Researcher: The target is acyl carrier protein: MENIEQRVKKIVAEQLGVNESEIKNESSFVDDLGADSLDTVELVMALEEEFECEIPDEEAEKITTVQQAIDYVNAHLKK

The starting antibody Fv, numbered sequentially along each chain, is: VH: QVQLQESGPGLVKPSETLSLTCTVSGFPLSGQFWHWVRQAPGKGLEWLGVIRSIGRTYYNTPFTSRLTISVDTSKNQFSLKLSSVTAADTAVYYCARVFRSAFHHWGQGTLVTVSS VL: EIVLTQSPDFQSVTPKEKVTITCRASQSISGPPHWYQQKPDQSPKLLIKHTSTLESGIPSRFSGSGSGTDFTLTINSLEAEDAATYYCQQSNGFSMTFGQGTKLEIK

The predicted pose of the binder on its target:
Amino acid sequence: MENIEQRVKKIVAEQLGVNESEIKNESSFVDDLGADSLDTVELVMALEEEFECEIPDEEAEKITTVQQAIDYVNAHLKK
Amino acid sequence: QVQLQESGPGLVKPSETLSLTCTVSGFPLSGQFWHWVRQAPGKGLEWLGVIRSIGRTYYNTPFTSRLTISVDTSKNQFSLKLSSVTAADTAVYYCARVFRSAFHHWGQGTLVTVSS
Amino acid sequence: EIVLTQSPDFQSVTPKEKVTITCRASQSISGPPHWYQQKPDQSPKLLIKHTSTLESGIPSRFSGSGSGTDFTLTINSLEAEDAATYYCQQSNGFSMTFGQGTKLEIK
Repeated sequence: MENIEQRVKKIVAEQLGVNESEIKNESSFVDDLGADSLDTVELVMALEEEFECEIPDEEAEKITTVQQAIDYVNAHLKK
Repeated sequence: QVQLQESGPGLVKPSETLSLTCTVSGFPLSGQFWHWVRQAPGKGLEWLGVIRSIGRTYYNTPFTSRLTISVDTSKNQFSLKLSSVTAADTAVYYCARVFRSAFHHWGQGTLVTVSS
Repeated sequence: EIVLTQSPDFQSVTPKEKVTITCRASQSISGPPHWYQQKPDQSPKLLIKHTSTLESGIPSRFSGSGSGTDFTLTINSLEAEDAATYYCQQSNGFSMTFGQGTKLEIK
């Protein structure tokens, strides 16, 4: 069973077309992984789908790094 | 190889609903963003909307009241419905796959004419 | 909404010449634009992604450049098969727009 960190990194790799090994927890989607504004919206949608959680626009704006995505999912994961 | 193929009636009467289906082969629908684009005769490309595999959608603003995009994962298909059509909706309709903000795969397109 | 304005709308061109097509955004764009070629009765084909990256299988005579609001597609030595309509495209969130197109014809 993969932990949340591994699952988040797999989604990021798939959505941005990067190797999973290049993703650090502190990686910025825009600055380090090359995402544009559509990529980031799509990444948020992919996270909502994978983890069955809701990410309102104002919370999505605060999620700019891999660790922030992991933290959000951990805080909002349904039992 | 990803292949997309549009199908549906080529003629629709004014005020009725335009309905098209895109059949995707060589790739499952899940995990991808599937788009509709249209092109009126002699005109440019106009983006209509997107769906992600479980039904999450986003529509171009002028179409939000008339457009429905849906998915049928069992048939590996996604569909377009545009209600209350007029002659202005006459166009070639394309389905497409977007990755990293670019339209990498396109269907061959299907002409839909809105006429009495 | 971001409007992409291409120049020229139409150009009659001579083989082997250098051709430049411009795409100007109404405001600065965060997603780098992409370029498509469309021949009559065909679907668009991706040429250049993210301003300057050549899509696989596209001849090296095609190149792209630009930043901010001003972007260009260049064909360094035109071939007869390059007669087509060319579109630029950008996205800002889900606000996707295409330029109005530039039609190239052979003299």

Modeller: All structures and binding outcomes here are predicted, not measured.

Researcher: What does heavy F33W do in the first trial?

Modeller: Predicted affinity falls. In CDR-H1, tryptophan lies against target E42 and M45 just as phenylalanine does, but other contacts go, including the hydrogen bond from heavy S53 to target E49. The larger ring probably disturbs the surrounding fit.

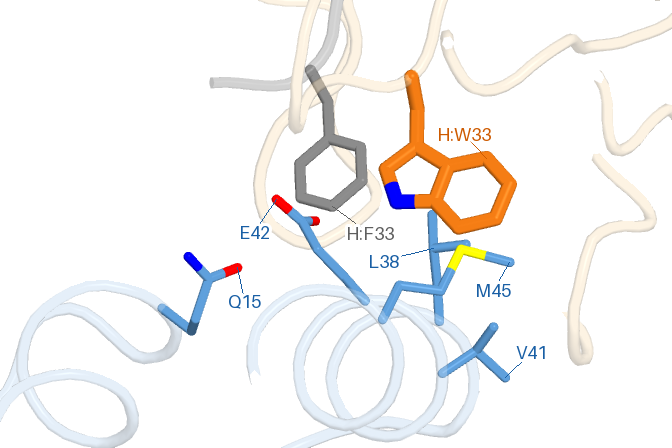
Heavy F33W near target E42 and M45, with the old side chain gray, the new one orange and target residues blue. These views use one predicted model apiece and draw its polar contacts as dashes; only those that persist from model to model count as bonds in the text.

Researcher: And heavy F33L together with light G93E?

Modeller: Predicted affinity falls sharply, and no reliable complex emerges. Leucine removes the aromatic face against target E42 and M45, while glutamate brings negative charge toward an acidic target, at a CDR-L3 position whose backbone bonds to target S37. Either could be responsible.

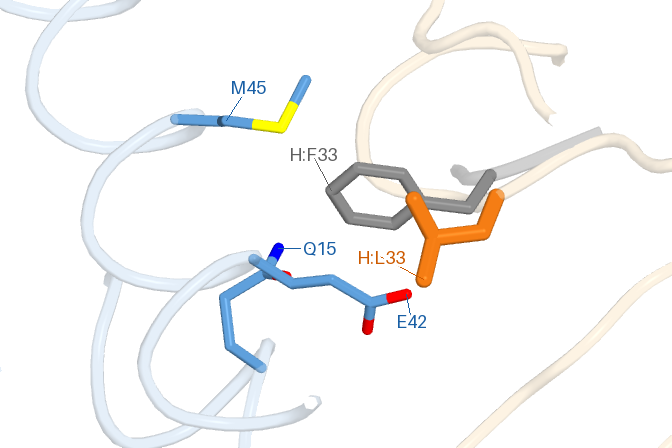
Heavy F33L overlaid on the earlier pose, with target Q15, E42 and M45.

Researcher: What about light S91Y?

Modeller: It brings a large fall in predicted affinity. The small CDR-L3 serine sits against target L38, and with tyrosine the binder cannot be placed with confidence. There may be too little room for a ring.

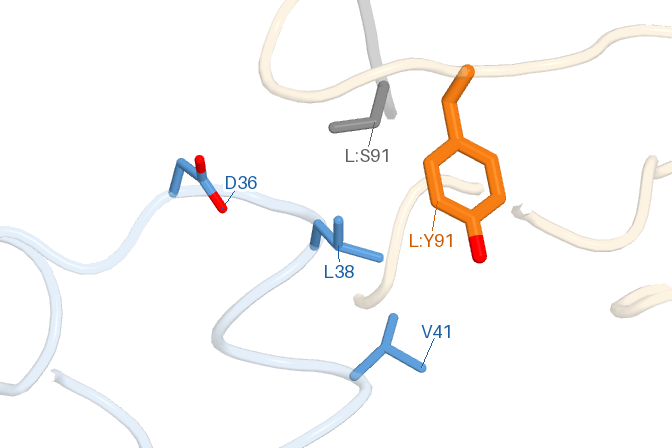
Light S91Y beside target D36, L38 and V41.

Researcher: How do heavy R52I and light F94Y fare?

Modeller: Predicted affinity drops steeply, leaving the pose uncertain. The CDR-H2 arginine touches target M45 and A46 and forms a salt bridge with E49, while the CDR-L3 phenylalanine covers target L38, V41, E42 and M45. With both changed, the cost cannot be assigned.

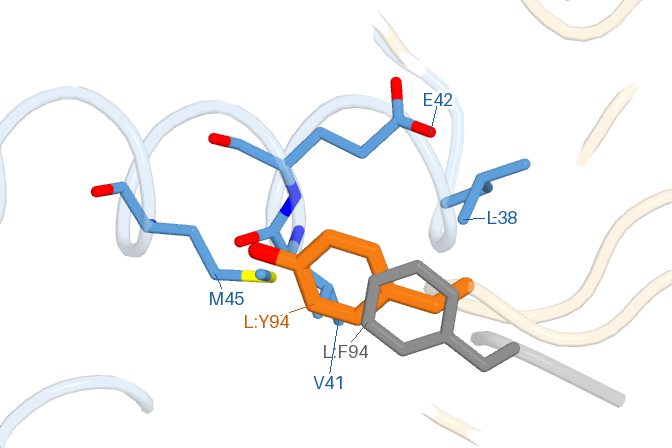
Light F94Y overlaid on the earlier pose, with target L38, V41, E42 and M45.

Researcher: What happens with heavy R52N?

Modeller: Predicted affinity rises, and this variant replaces the start as the current lead. Asparagine stays against target M45 but gives up A46 and the E49 salt bridge. Meanwhile, the heavy G31 backbone hydrogen-bonds to target E49, heavy H35 bonds to target E42, and heavy F33 reaches target Q15. A shorter side chain seems to let CDR-H1 settle against the target.

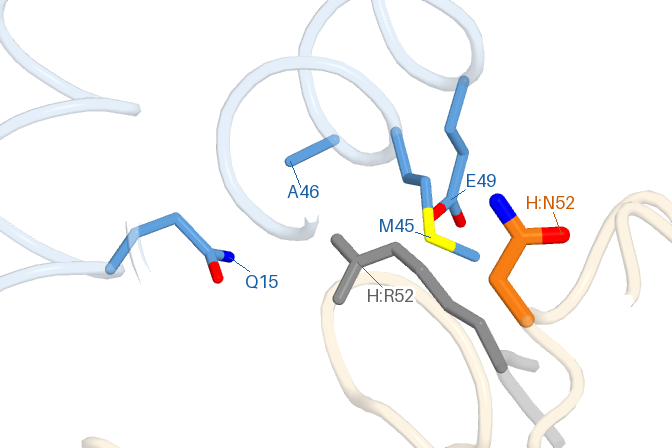
Heavy R52N with target Q15, M45, A46 and E49.

Researcher: And adding heavy I54R with heavy V98Y?

Modeller: Predicted affinity falls far below the current lead's, with no dependable pose. The CDR-H2 isoleucine rests against target E48 and E49, and the CDR-H3 valine only grazes target L38 and E42. Arginine looks suited to those acids, and tyrosine might crowd the interface, but this trial cannot separate their effects.

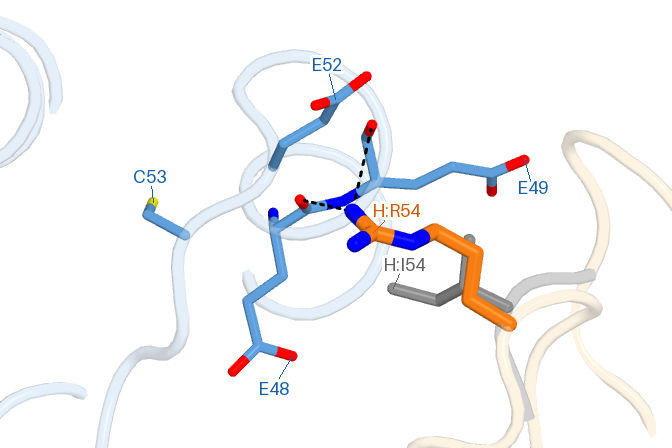
Heavy I54R near target E48 and E49.

Researcher: What comes of heavy F99L with light F94Y?

Modeller: A steep fall in predicted affinity, along with a shifted pose. Heavy position 99, in CDR-H3, moves from target Q15 to E61, and light position 94 from target V41 to D36. Heavy R100 loses its hydrogen bonds to the target backbone at L16 and G34, and heavy G31 its bond to target Q15. Light F94Y is suspect after appearing in another damaging pair, but neither pair isolates it.

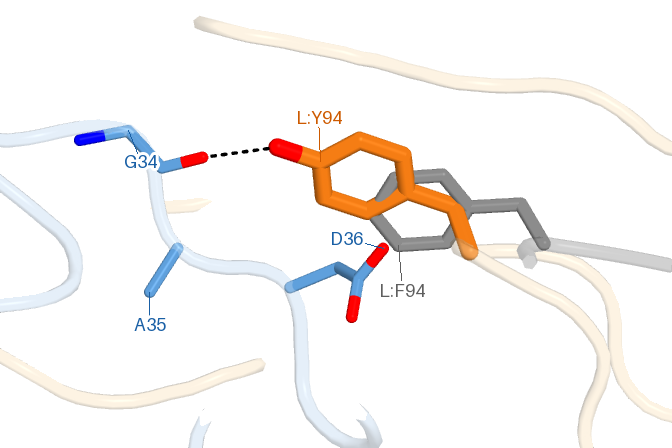
Light F94Y near target G34, A35 and D36, with the old binder overlaid on the new pose.

Researcher: How about heavy R100K with light S91T?

Modeller: Predicted affinity plunges, and the binding geometry is unresolved. The CDR-H3 arginine pairs with target D39 while bonding to the backbone of L16 and G34. Lysine keeps the charge but lacks that broad hydrogen-bonding head, and threonine adds a methyl beside target L38. Both mutations look conservative, yet either could spoil a close fit.

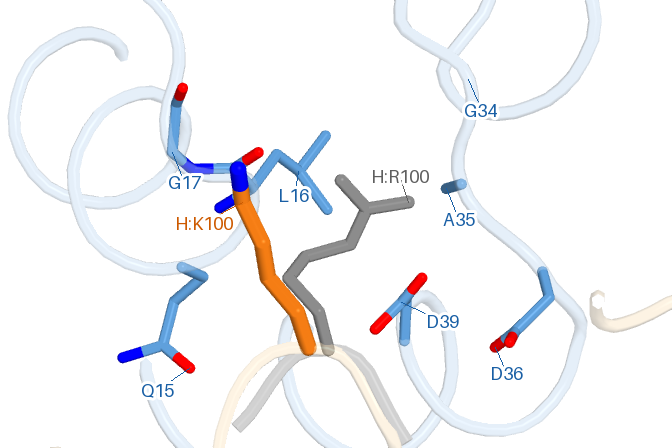
Heavy R100K overlaid on the earlier pose, with target L16, G34 and D39.

Researcher: What does light G93N do?

Modeller: Predicted affinity is about the same, so the current lead stays. The hydrogen bond to target S37 survives, as it comes from the backbone. Heavy G31 loses its bond to target Q15 without evident cost.

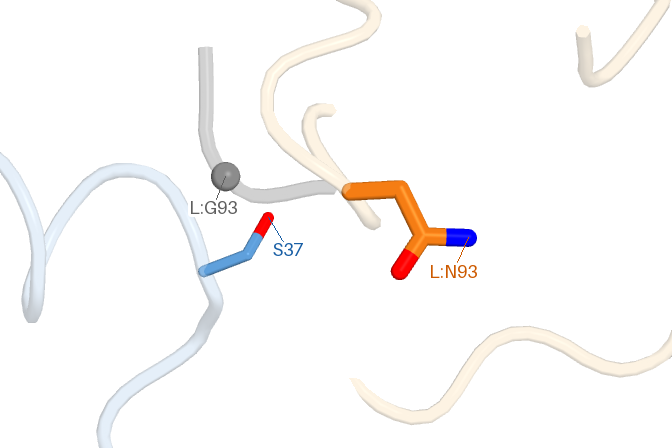
Light G93N beside target S37, with the old binder overlaid on the new pose.

Researcher: And heavy G31Y?

Modeller: This raises predicted affinity and joins heavy R52N in the current lead. Glycine at this CDR-H1 position offers only backbone hydrogen bonds, to target Q15 and E49. Tyrosine keeps them, lies against target I11, E49 and E50, and hydrogen-bonds to E50. The gain plausibly comes from covering more surface while preserving the backbone contacts.

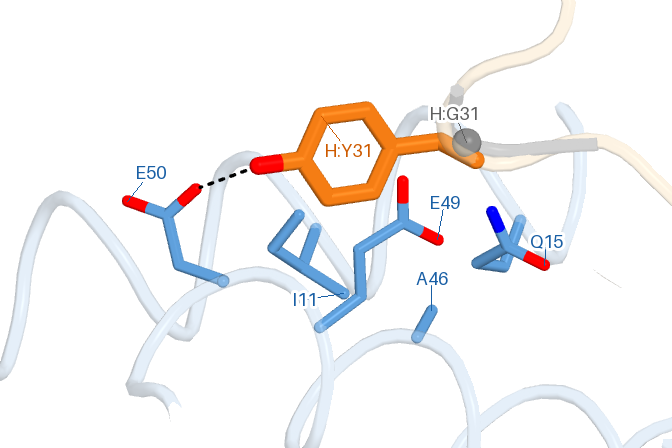
Heavy G31Y among target I11, Q15, E49 and E50.

Researcher: What about light N92K with light G93Y?

Modeller: Predicted affinity holds level, and neither is kept. In CDR-L3, lysine makes a backbone bond to target S37, which asparagine only brushes, and tyrosine retains glycine's bond there. The heavy chain gains contacts with target L38, A46 and E48, but light F94 leaves target E42 and M45, so the changes may cancel.

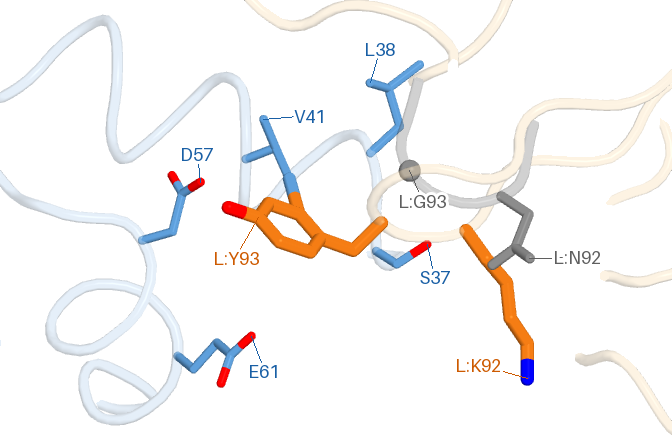
Light N92K and G93Y with target S37, L38 and V41.

Researcher: How does heavy N52G compare?

Modeller: There is little change in predicted affinity, and asparagine stays. Glycine gives up target M45, and light F94 loses much of its packing. In exchange, heavy Y31 and F33 reach target A46, and the heavy S101 backbone bonds to target D39. This suggests that heavy R52N helps more by removing arginine than by supplying asparagine.

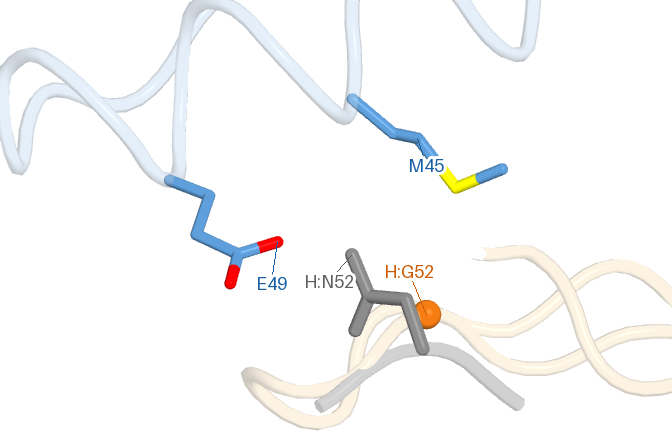
Heavy N52G near target M45 and E49.

Researcher: What follows from light G31Y with light S91F?

Modeller: Predicted affinity falls. The CDR-L1 glycine scarcely reaches target D36, whereas tyrosine contacts D36 and S37. Phenylalanine keeps serine's contact with target L38 and adds D36. Light N92 also gains a bond to target S37, but heavy F99 comes away from target Q15. Added bulk on the light side may compromise the heavy side's fit.

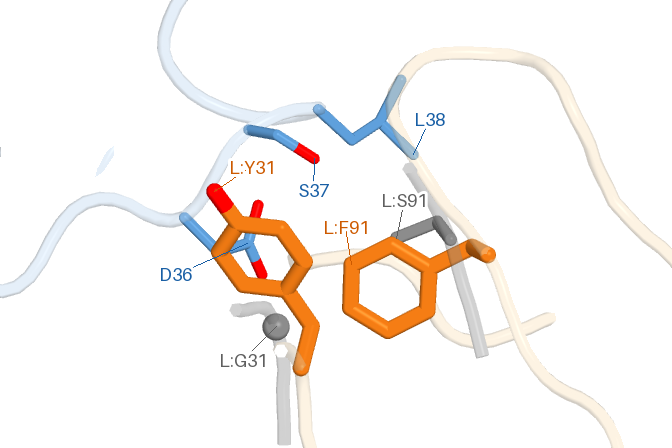
Light G31Y and S91F with target D36, S37 and L38.

Researcher: And heavy S30R with heavy S101N?

Modeller: The fall in predicted affinity is large. In CDR-H1, arginine forms salt bridges with target E49 and E50, where serine hardly meets E49. But in CDR-H3, asparagine loses serine's hydrogen bond to target D36, though it still touches L38. Light S91 and M96 also lose target L38, and light G93 loses target S37. Disruption there probably outweighs the salt bridges, although neither mutation is tested alone.

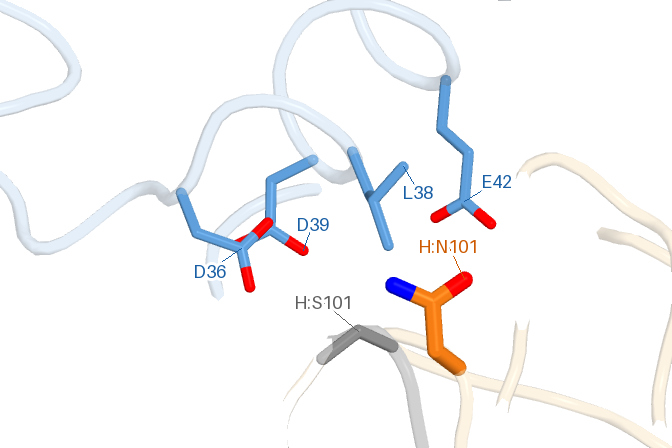
Heavy S101N with target D36, L38, D39 and E42.

Researcher: What do heavy S30K and light F94L give?

Modeller: Predicted affinity is essentially unchanged, so both are left out. Lysine, like serine, only skims target E49. Leucine keeps target V41 but loses phenylalanine's contacts with L38, E42 and M45. The contacts do not explain why that costs so little.

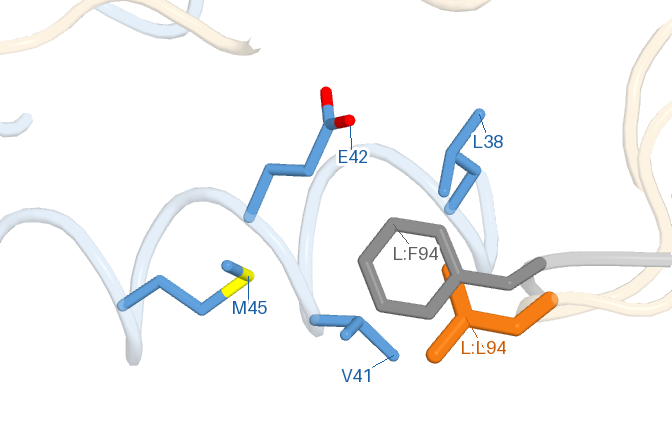
Light F94L with target L38, V41, E42 and M45.

Researcher: How about light G31D with light M96I?

Modeller: Predicted affinity rises, and both enter the current lead. Where glycine has only a glancing contact with target D36, aspartate lies against D36 and S37 and hydrogen-bonds to the S37 side chain and backbone. Target S37 begins a helix, where exposed backbone amides often welcome a carboxylate, which may offset repulsion from D36. In CDR-L3, isoleucine keeps methionine's contact with target L38, and elsewhere the heavy S101 backbone gains a bond to target D39. The credit belongs to the pair.

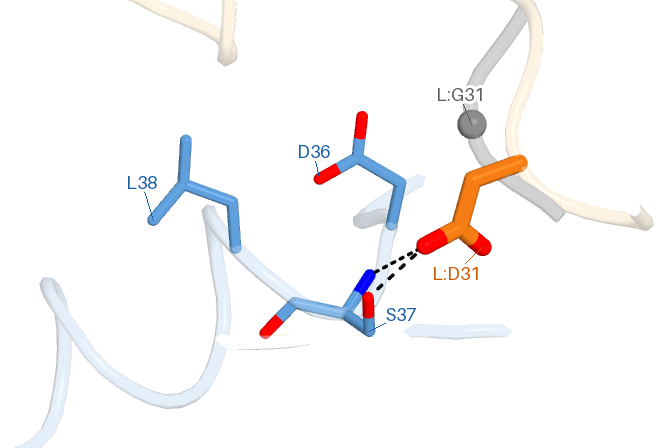
Light G31D beside target D36, S37 and L38.

Researcher: What does heavy R100K do by itself?

Modeller: It lowers predicted affinity. Lysine still touches target L16 and D39 and bonds to the L16 backbone, but the G34 backbone bond and the D39 salt bridge disappear. Arginine's reach and flat guanidinium group appear to matter beyond its charge.

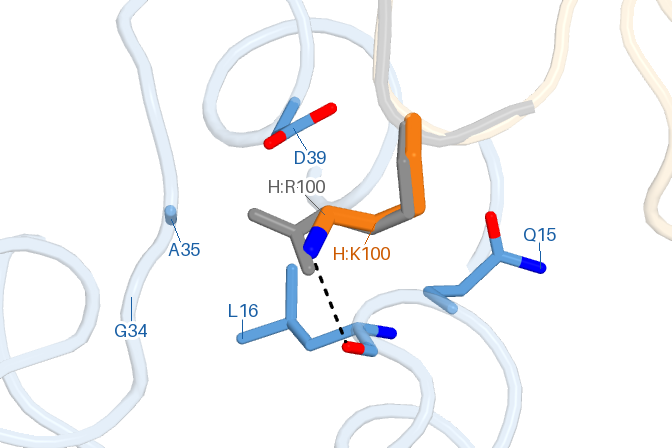
Heavy R100K with target L16, G34 and D39.

Researcher: And heavy H104D?

Modeller: Predicted affinity stays about where it is, and histidine remains. Neither residue at this CDR-H3 position makes a lasting contact with the target, which probably explains the indifference.

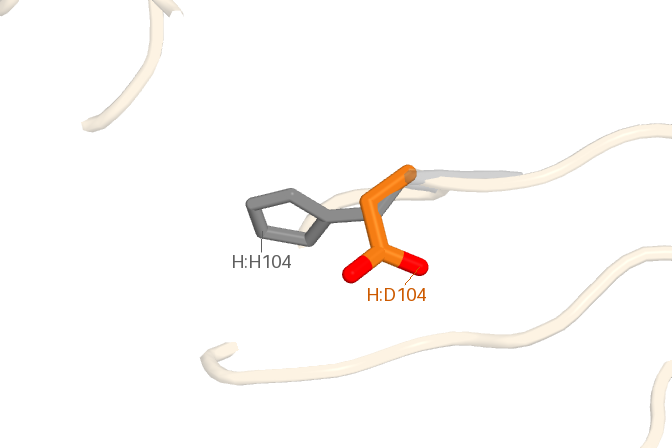
Heavy H104D, with no target residue close enough to be drawn.

Researcher: Which design comes out best overall?

Modeller: The one carrying heavy G31Y and R52N with light G31D and M96I. Its predicted affinity is far above the start's, and its interface is modelled with confidence. Its sequence is: VH: QVQLQESGPGLVKPSETLSLTCTVSGFPLSYQFWHWVRQAPGKGLEWLGVINSIGRTYYNTPFTSRLTISVDTSKNQFSLKLSSVTAADTAVYYCARVFRSAFHHWGQGTLVTVSS VL: EIVLTQSPDFQSVTPKEKVTITCRASQSISDPPHWYQQKPDQSPKLLIKHTSTLESGIPSRFSGSGSGTDFTLTINSLEAEDAATYYCQQSNGFSITFGQGTKLEIK

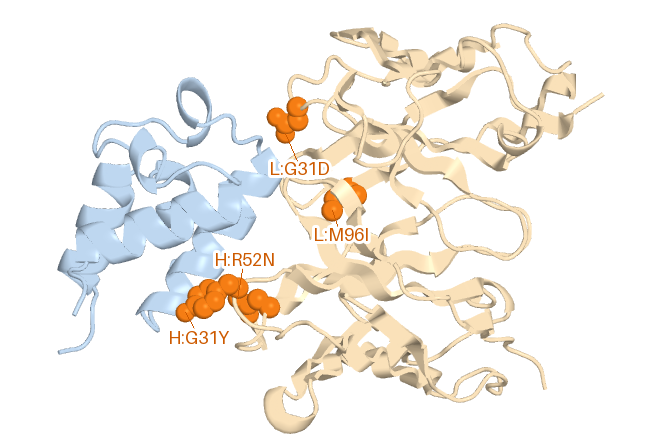
The whole final complex, with the target pale blue, the binder pale orange and side chains that differ from the start as orange spheres.

Researcher: So what does this target want from a binder?

Modeller: The predictions favor close packing around target L38, V41 and M45, bordered by well-placed hydrogen bonds. On the heavy chain, they favor tyrosine at 31 for target I11, E49 and E50, phenylalanine at 33 for target Q15, E42 and M45, and a small residue at 52. Heavy R100 anchors target D39 and the nearby backbone, flanked in the best design by heavy F99 on target Q15 and heavy S101 on target D36.

On the light chain, they favor a small serine at 91 beside target L38 and a hydrophobic residue at 94 over target V41. Light D31, bonding to target S37, and light I96, against target L38, are supported as a pair. Light 93 works through its backbone and tolerates several side chains.

The predictions argue against tryptophan at heavy 33, lysine at heavy 100 and aromatic bulk at light 91, and less directly against tyrosine at light 94. They also discourage adding positive charge merely because the target is acidic: predicted affinity can fall as salt bridges form and rise as one is lost, so the fit of the neighboring loops seems to count for more.